# Swapping residues in a minibinder for archaeal ribonuclease P protein component 2

Target, archaeal ribonuclease P protein component 2: MILPSSRHKKRYIYFEVISDEKVFKDEVKKGIYDTALRFLGEDGFSKAGIQIVNDNIIRVDSQYKDTMIAVLSLVRRIGEKQIVINTLKTSGSIKKLAKNEVLKKDGKRFSQ

Starting binder: QKKKRSEKLLEMVKEHVLERRKIMERVLRREAKEEEKKAKKKKKKKKKKKKKIKKKKKKYLKTFYKNEGILLKVVKKMLQ

The two are predicted to dock like this:
């Protein structure tokens, strides 16, 4: 076995989508993948190990963490809708991420 | 020619960053106003709720500007 665990370490990124208009989650996922491919090219895209885990969490190879944050920041449009994607936290453990950022109550940033 | 394309890309990213700021500020302001209005309608402690909303807004903006810096750093590195 030649591949130490550190070479295949993953990083989880928690993000939120900001938009004036309602944007469907599948559209966001497609926009993220499309932007990643355009920004990284096919080679970079395959090396980044991008997996959208759920509506708000992305997994990437750890060395692509900052690159993926940049990709998320470059997503500007889903169809005709302008959006902003903002990374709120990253972690090597999805459990730690879920524990600290589990839920906006009713999907609202300022709700109690 | 490569230098000219790199400068154009960086300009486009800077323009994107400005538009991104506008959208973020507009949405956060609207959502904060809506939450304050709900607290006022329900006769909750308005001052405490307003302070909590302001603190949350500050936290979101802190991470937002951090990510803006990361974007610019990554783009510059990519352009070499």
């Amino acid at each position: 076995m030649i591949l130490p665990s550190s070479r295949h370490k993953k990083r989880y990124i928690y993000f939120e989508v900001i938009s004036d208009e309602k944007v469907f989650k599948d559209e966001v996922k497609k926009g993220i993948y499309d932007t990643a491919l355009r920004f990284l090219g096919e080679d970079g895209f395959s090396k980044a190990g991008i997996q959208i885990v759920n509506d708000n969490i992305i997994r990437v190879d750890s060395q692509y963490k900052d690159t993926m944050i940049a990709v998320l920041s470059l997503v500007r449009r889903i169809g005709e809708k302008q959006i902003v994607i903002n990374t709120l936290k990253t972690s090597g453990s999805i459990k730690k991420l879920a524990k600290n950022e589990v839920l906006k109550k009713d999907g609202k940033r300022f709700s109690q | 020619q490569k230098k000219k394309r790199s400068e154009k890309l960086l300009e486009m990213v800077k323009e994107h960053v400005l538009e991104r700021r506008k959208i973020m500020e507009r949405v956060l302001r609207r959502e904060a106003k809506e939450e304050e209005k709900k607290a006022k309608k329900k006769k909750k402690k308005k001052k405490k709720k307003k302070k909590k909303i302001k603190k949350k807004k500050k936290k979101y903006l802190k991470t937002f500007y951090k990510n803006e810096g990361i974007l610019l750093k990554v783009v510059k590195k990519m352009l070499q």

All structures and binding outcomes here were predicted by computation, and none were measured.

## The target's Asp20 loop and C-terminal tail

Introducing R26E and I53L into the binder sharply lowered its predicted affinity, leaving no reliable model of the complex. Binder Arg26 had formed a salt bridge with target Asp20, which a glutamate would probably repel. Binder Ile53 had rested against target Phe110, so leucine's different branching may also have hurt.

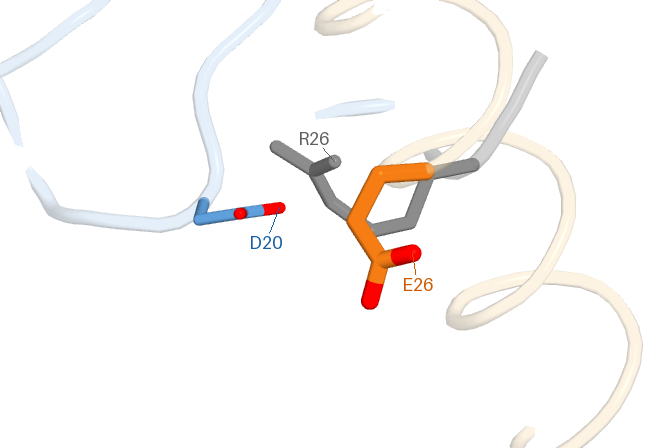
R26E beside target Asp20, with the old side chain in gray, the new one in orange and target residues in blue. Throughout, dashed lines are the polar contacts of just the one model drawn; the description keeps to bonds found in a majority of the models.

With A32M and Y60E made together, predicted binding went down, and the mutant could not be placed with confidence. Binder Ala32 had touched target Phe110, while Tyr60 had hydrogen-bonded to target Glu16 and lain against Leu88 and Arg109. Methionine may have been too bulky, or glutamate may have suffered from losing the ring and facing another acid.

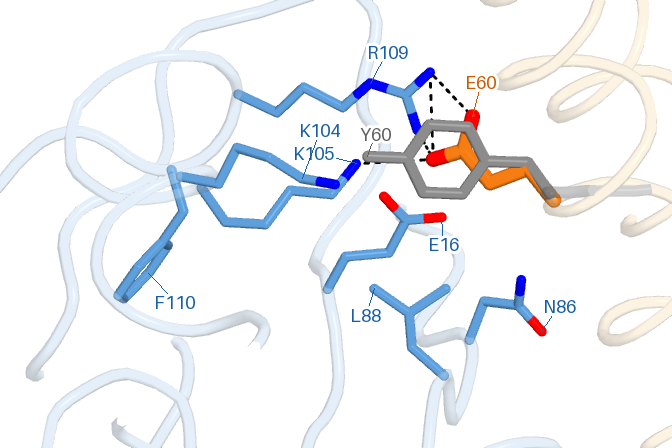
Y60E among target Glu16, Leu88, Arg109 and Phe110.

Adding K52E and K66R made predicted binding tighter, and this mutant became the baseline. Binder Lys52 had only grazed target Gln112, whereas Glu52 hydrogen-bonded to it. Binder Arg66 brushed target Leu88, where lysine had made no lasting contact. An acid plausibly suited the target's basic tail, though neither swap was tested alone.

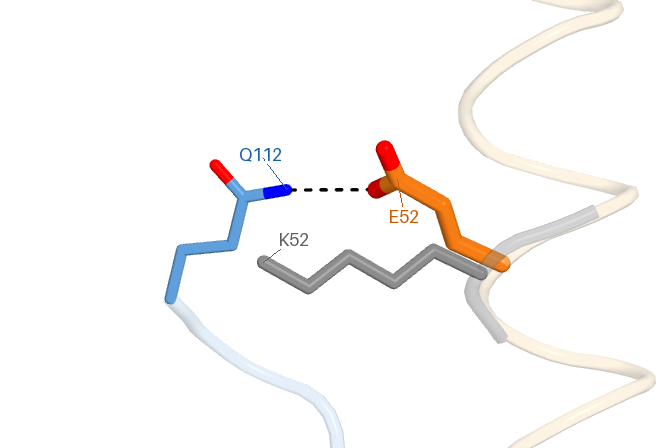
K52E next to target Gln112.

## The face around target Val84 and Asn86

Introducing H16N and I23F cut predicted affinity heavily. Binder His16 had hydrogen-bonded to the backbone of target Ser73 and leaned on Leu74 and Arg76, while Ile23 had sat against target Gln82 and Val84. Asparagine offers less surface and phenylalanine a different shape, but without a trustworthy model the blame could not be assigned.

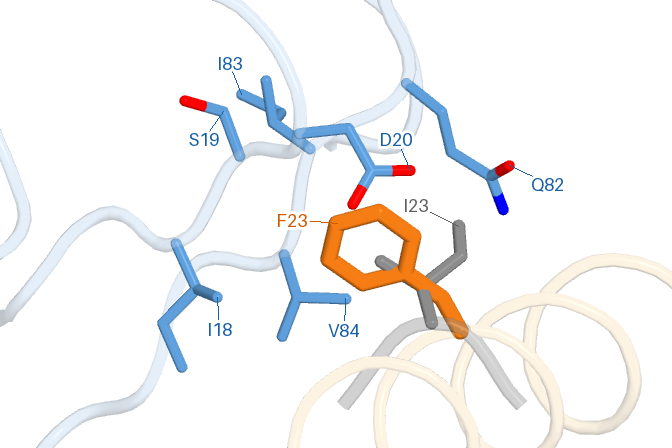
I23F near target Asp20, Gln82 and Val84.

When E52K and F64Q were made, predicted binding dropped steeply and no dependable arrangement emerged. The first swap removed the acid that had bonded to target Gln112, and the second put a polar amide where binder Phe64 had covered target Asn86. Since the starting design had managed with Lys52, glutamine was the likelier problem.

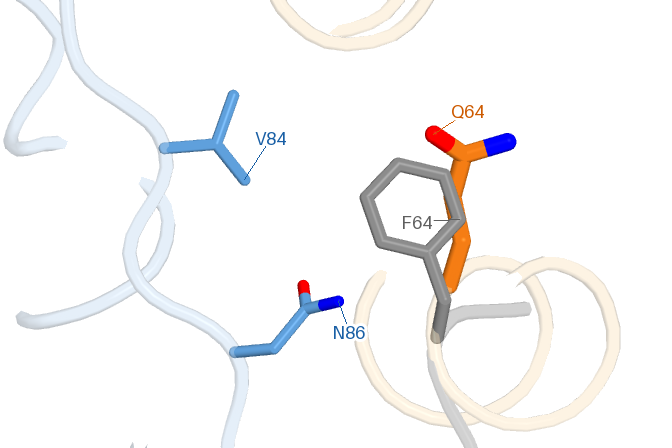
F64Q beside target Val84 and Asn86.

Adding M24K and M78K was predicted to make binding much weaker, again with no convincing complex. Binder Met24 had nestled against target Ile18 and Asn86, and Met78 against target Phe39. Lysine is similarly long and flexible, but its charge is costly to bury, which could have mattered at either site.

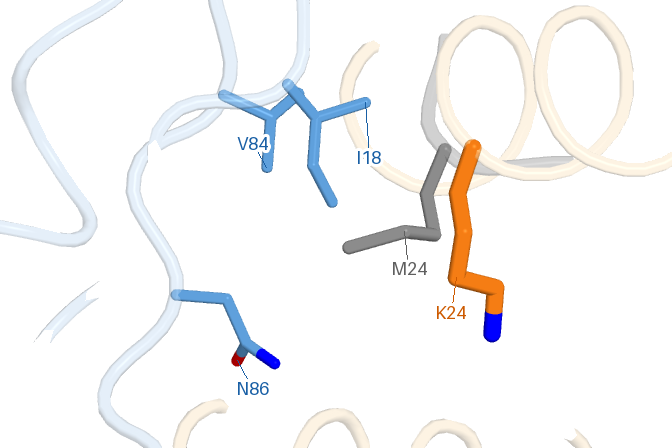
M24K near target Ile18, Val84 and Asn86.

Introducing F64M alone raised predicted affinity greatly and set a new baseline. Binder Met64 only skimmed target Asn86, where phenylalanine had pressed against it, but the neighbors gained. Binder Thr63 now hydrogen-bonded to Asn86 and touched target Leu88, and binder Lys56 bonded to the backbone of target Arg109. A slimmer, still nonpolar side chain may have let the helix settle more snugly.

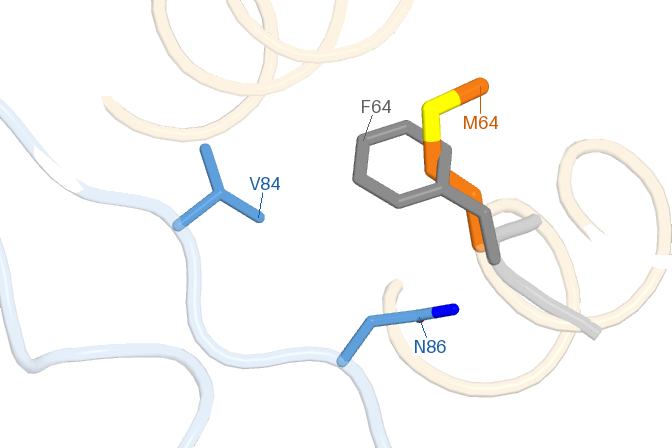
F64M beside target Val84 and Asn86.

## The target's Ile85 to Leu88 strand and nearby Phe110

With H16L and N67Q, predicted binding went far down. Binder Leu16 kept touching target Leu74 and Arg76 but lost histidine's bond to the Ser73 backbone. Binder Gln67 gave up asparagine's hydrogen bond to target Asn86 and found others to Ser73, Thr87 and the Ile85 backbone. Farther away, binder Ala32, Glu35 and Lys49 lost contacts with the target's tail. The longer amide may have shifted the binder, so new hydrogen bonds did not guarantee a better fit.

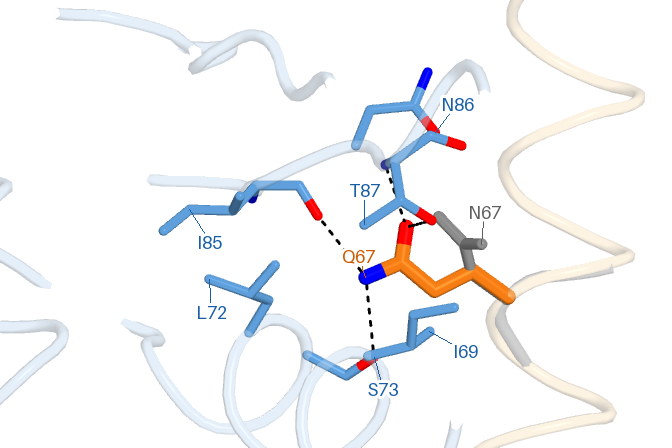
N67Q among target Ile69, Ser73, Ile85, Asn86 and Thr87.

Adding Y60T on its own made predicted binding far weaker. Binder Tyr60 had hydrogen-bonded to target Glu16 and packed against Glu16, Leu88 and Arg109. Thr60 offered only a bond from its own backbone to target Asn86, and binder Ala32 and Glu35 slipped off target Phe110. Threonine has a hydroxyl too, but apparently lacked the ring's reach and surface.

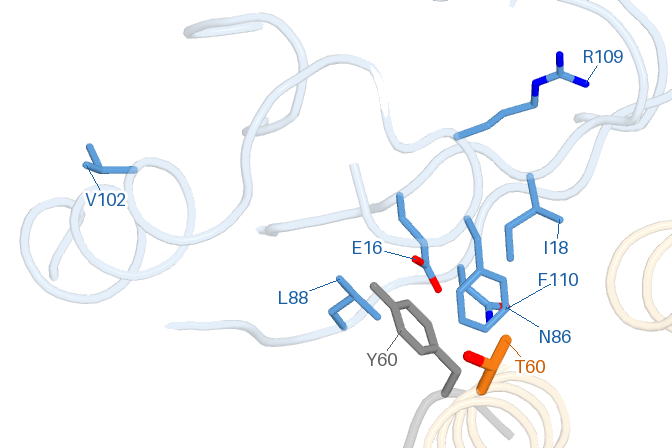
Y60T among target Glu16, Asn86, Leu88 and Arg109.

Introducing I53V and R66A lowered predicted affinity substantially. Binder Val53, a carbon smaller than isoleucine, no longer held target Phe110. Binder Leu28 and Glu31 also left that ring, and Glu31 lost its salt bridge to target Arg109. Neither arginine nor alanine at binder position 66 had a stable contact here, which pointed toward valine without proving it.

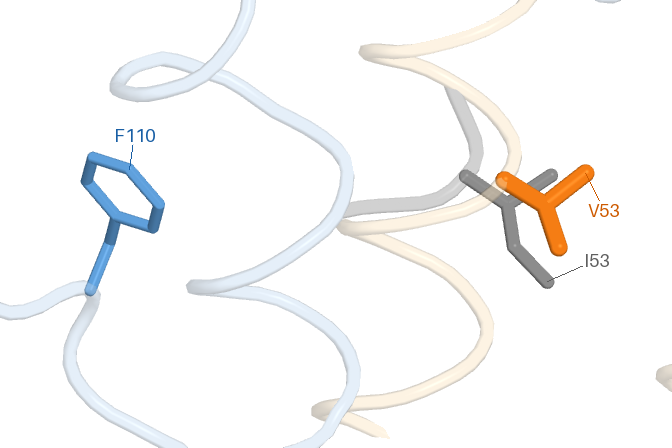
I53V next to target Phe110.

When R20F was made alone, predicted binding fell a long way, and the mutant had no credible docked position. Binder Arg20 had lain along target Ser73 and Val84 while hydrogen-bonding to the backbone of Ile85. Phenylalanine cannot donate that bond, and its rigid ring probably fitted poorly where a flexible chain had run.

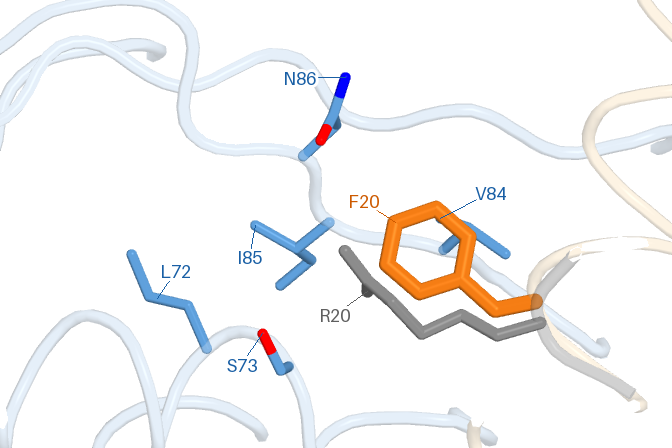
R20F among target Ser73, Val84 and Ile85.

Adding N67A was predicted to weaken binding severely. Binder Asn67 had packed against target Ile69 and Thr87 and hydrogen-bonded to Asn86 and the Thr87 backbone. Alanine made only glancing contacts, and new bonds from the backbone of binder Tyr60 and Met64 to Asn86 did not compensate. Together with the glutamine mutant, this suggested a need for an amide of just the right length.

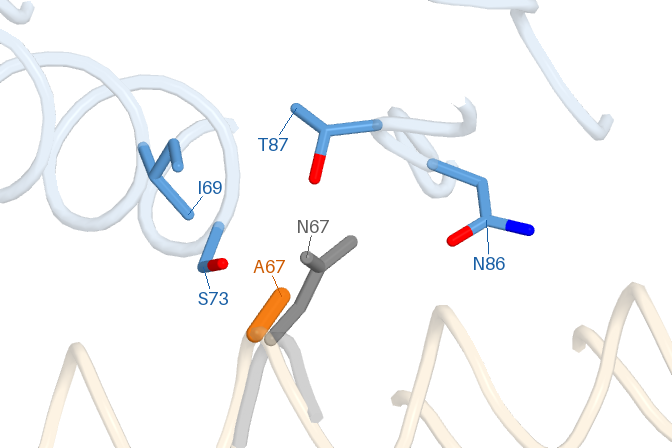
N67A among target Ile69, Ser73, Asn86 and Thr87.

## The rim at target Gln82, Arg76 and Asp20

Introducing E19D left predicted affinity about the same, and the baseline was kept. Binder Glu19 had hydrogen-bonded to target Gln82, while the shorter aspartate made no persistent contact. That bond was evidently worth little, perhaps because water could replace it.

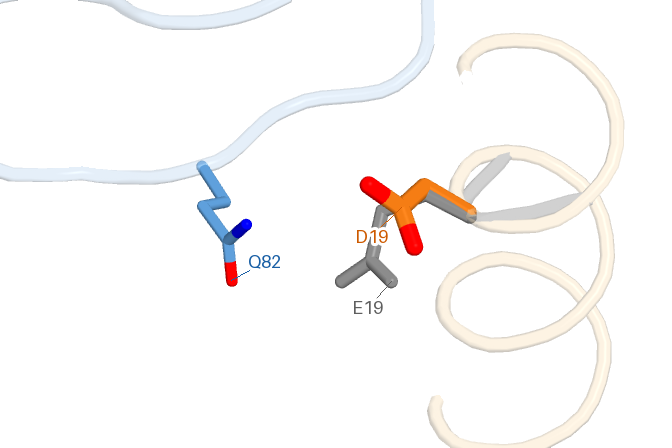
E19D near target Gln82.

With I23Y and K49I, predicted binding went up, and both swaps entered the baseline. Binder Tyr23 kept isoleucine's contacts with target Gln82 and Val84, extended to Ser19 and Ile83, and hydrogen-bonded to the backbones of Asp20 and Gln82. Binder Ile49 lost lysine's bond to the target Phe110 backbone and merely brushed Gln112. Tyrosine looked the likelier contributor, though it was not isolated. Its fit also suggested that ring size alone had not sunk the earlier I23F mutant.

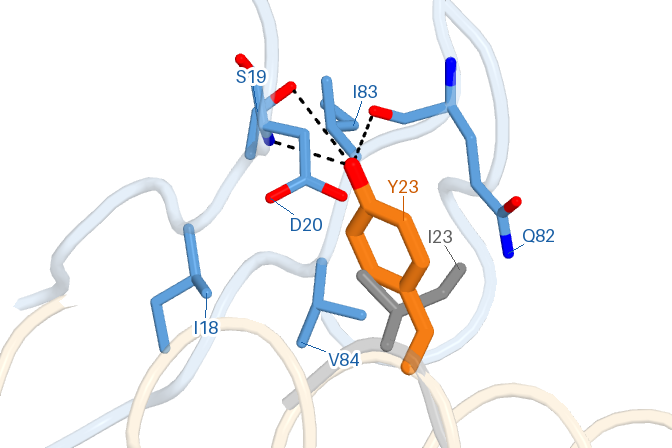
I23Y among target Ser19, Asp20, Gln82, Ile83 and Val84.

Adding H16L and K57I made no real difference to predicted binding, so neither was kept. Binder Leu16 stayed on target Arg76 but lost histidine's contacts with Ser73 and Leu74. Binder Ile57 lay against target Phe110 as lysine had. Unless the swaps offset each other, leucine was tolerable at position 16, which cast more suspicion on N67Q in the earlier pair.

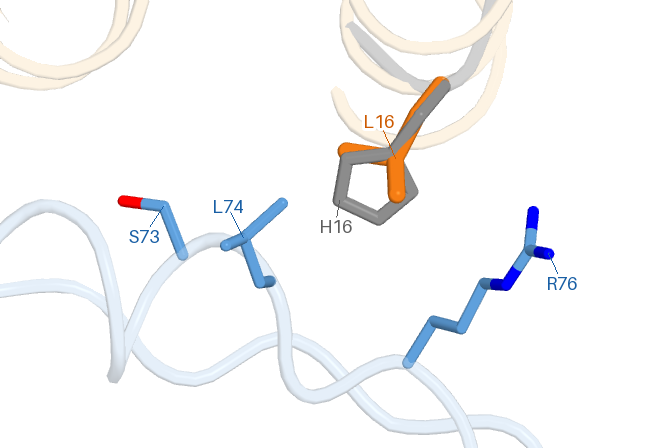
H16L beside target Ser73, Leu74 and Arg76.

Introducing R30S and E52D lowered predicted affinity, and the baseline stood. Binder Ser30 could not replace arginine's salt bridge to target Asp20, and binder Asp52 fell short of target Gln112, which glutamate had touched. Binder Leu28, Glu31 and Ala32 also came off target Phe110. Either shortened side chain might have loosened that end of the interface.

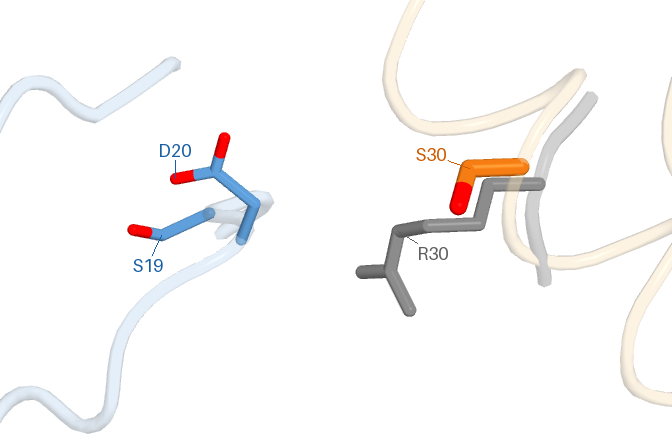
R30S near target Ser19 and Asp20.

## The whole interface

The best design carried I23Y, K49I, K52E, F64M and K66R. It was predicted to bind far better than the starting one, with a confidently modelled interface.

Final binder: QKKKRSEKLLEMVKEHVLERRKYMERVLRREAKEEEKKAKKKKKKKKKIKKEIKKKKKKYLKTMYRNEGILLKVVKKMLQ

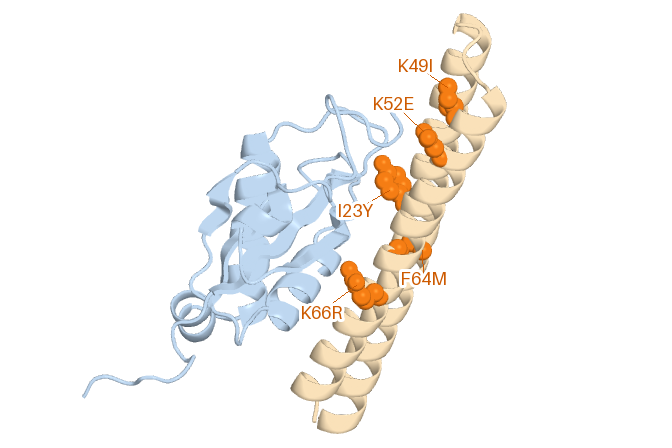
The final complex, with the target in pale blue, the binder in pale orange and side chains that differ from the start as orange spheres.

The predictions favored a binder that gripped the target's Ile85 to Leu88 strand with well-sized polar groups. Single swaps gave the clearest evidence: binder Arg20 reached the target's backbone, Asn67 bonded to Asn86 and Thr87, and Tyr60 covered Leu88 while bonding to Glu16. Beside them, binder position 64 did best with flexible, nonpolar methionine.

Paired swaps gave softer support for binder Tyr23 against the target's loop backbones, Arg26 and Arg30 facing target Asp20, and Glu52 near target Gln112. They also favored nonpolar cover, with binder Ile53 on target Phe110, Met24 on target Ile18 and Met78 on target Phe39. Binder position 19, and probably 16 and 57, were more forgiving.

The changes to avoid, on these predictions, were shrinking binder Tyr60 or Asn67, lengthening Asn67, or putting phenylalanine in place of Arg20. It also looked risky to bury charge at the nonpolar sites, aim an acid at target Asp20 or Glu16, or loosen the cluster around target Phe110.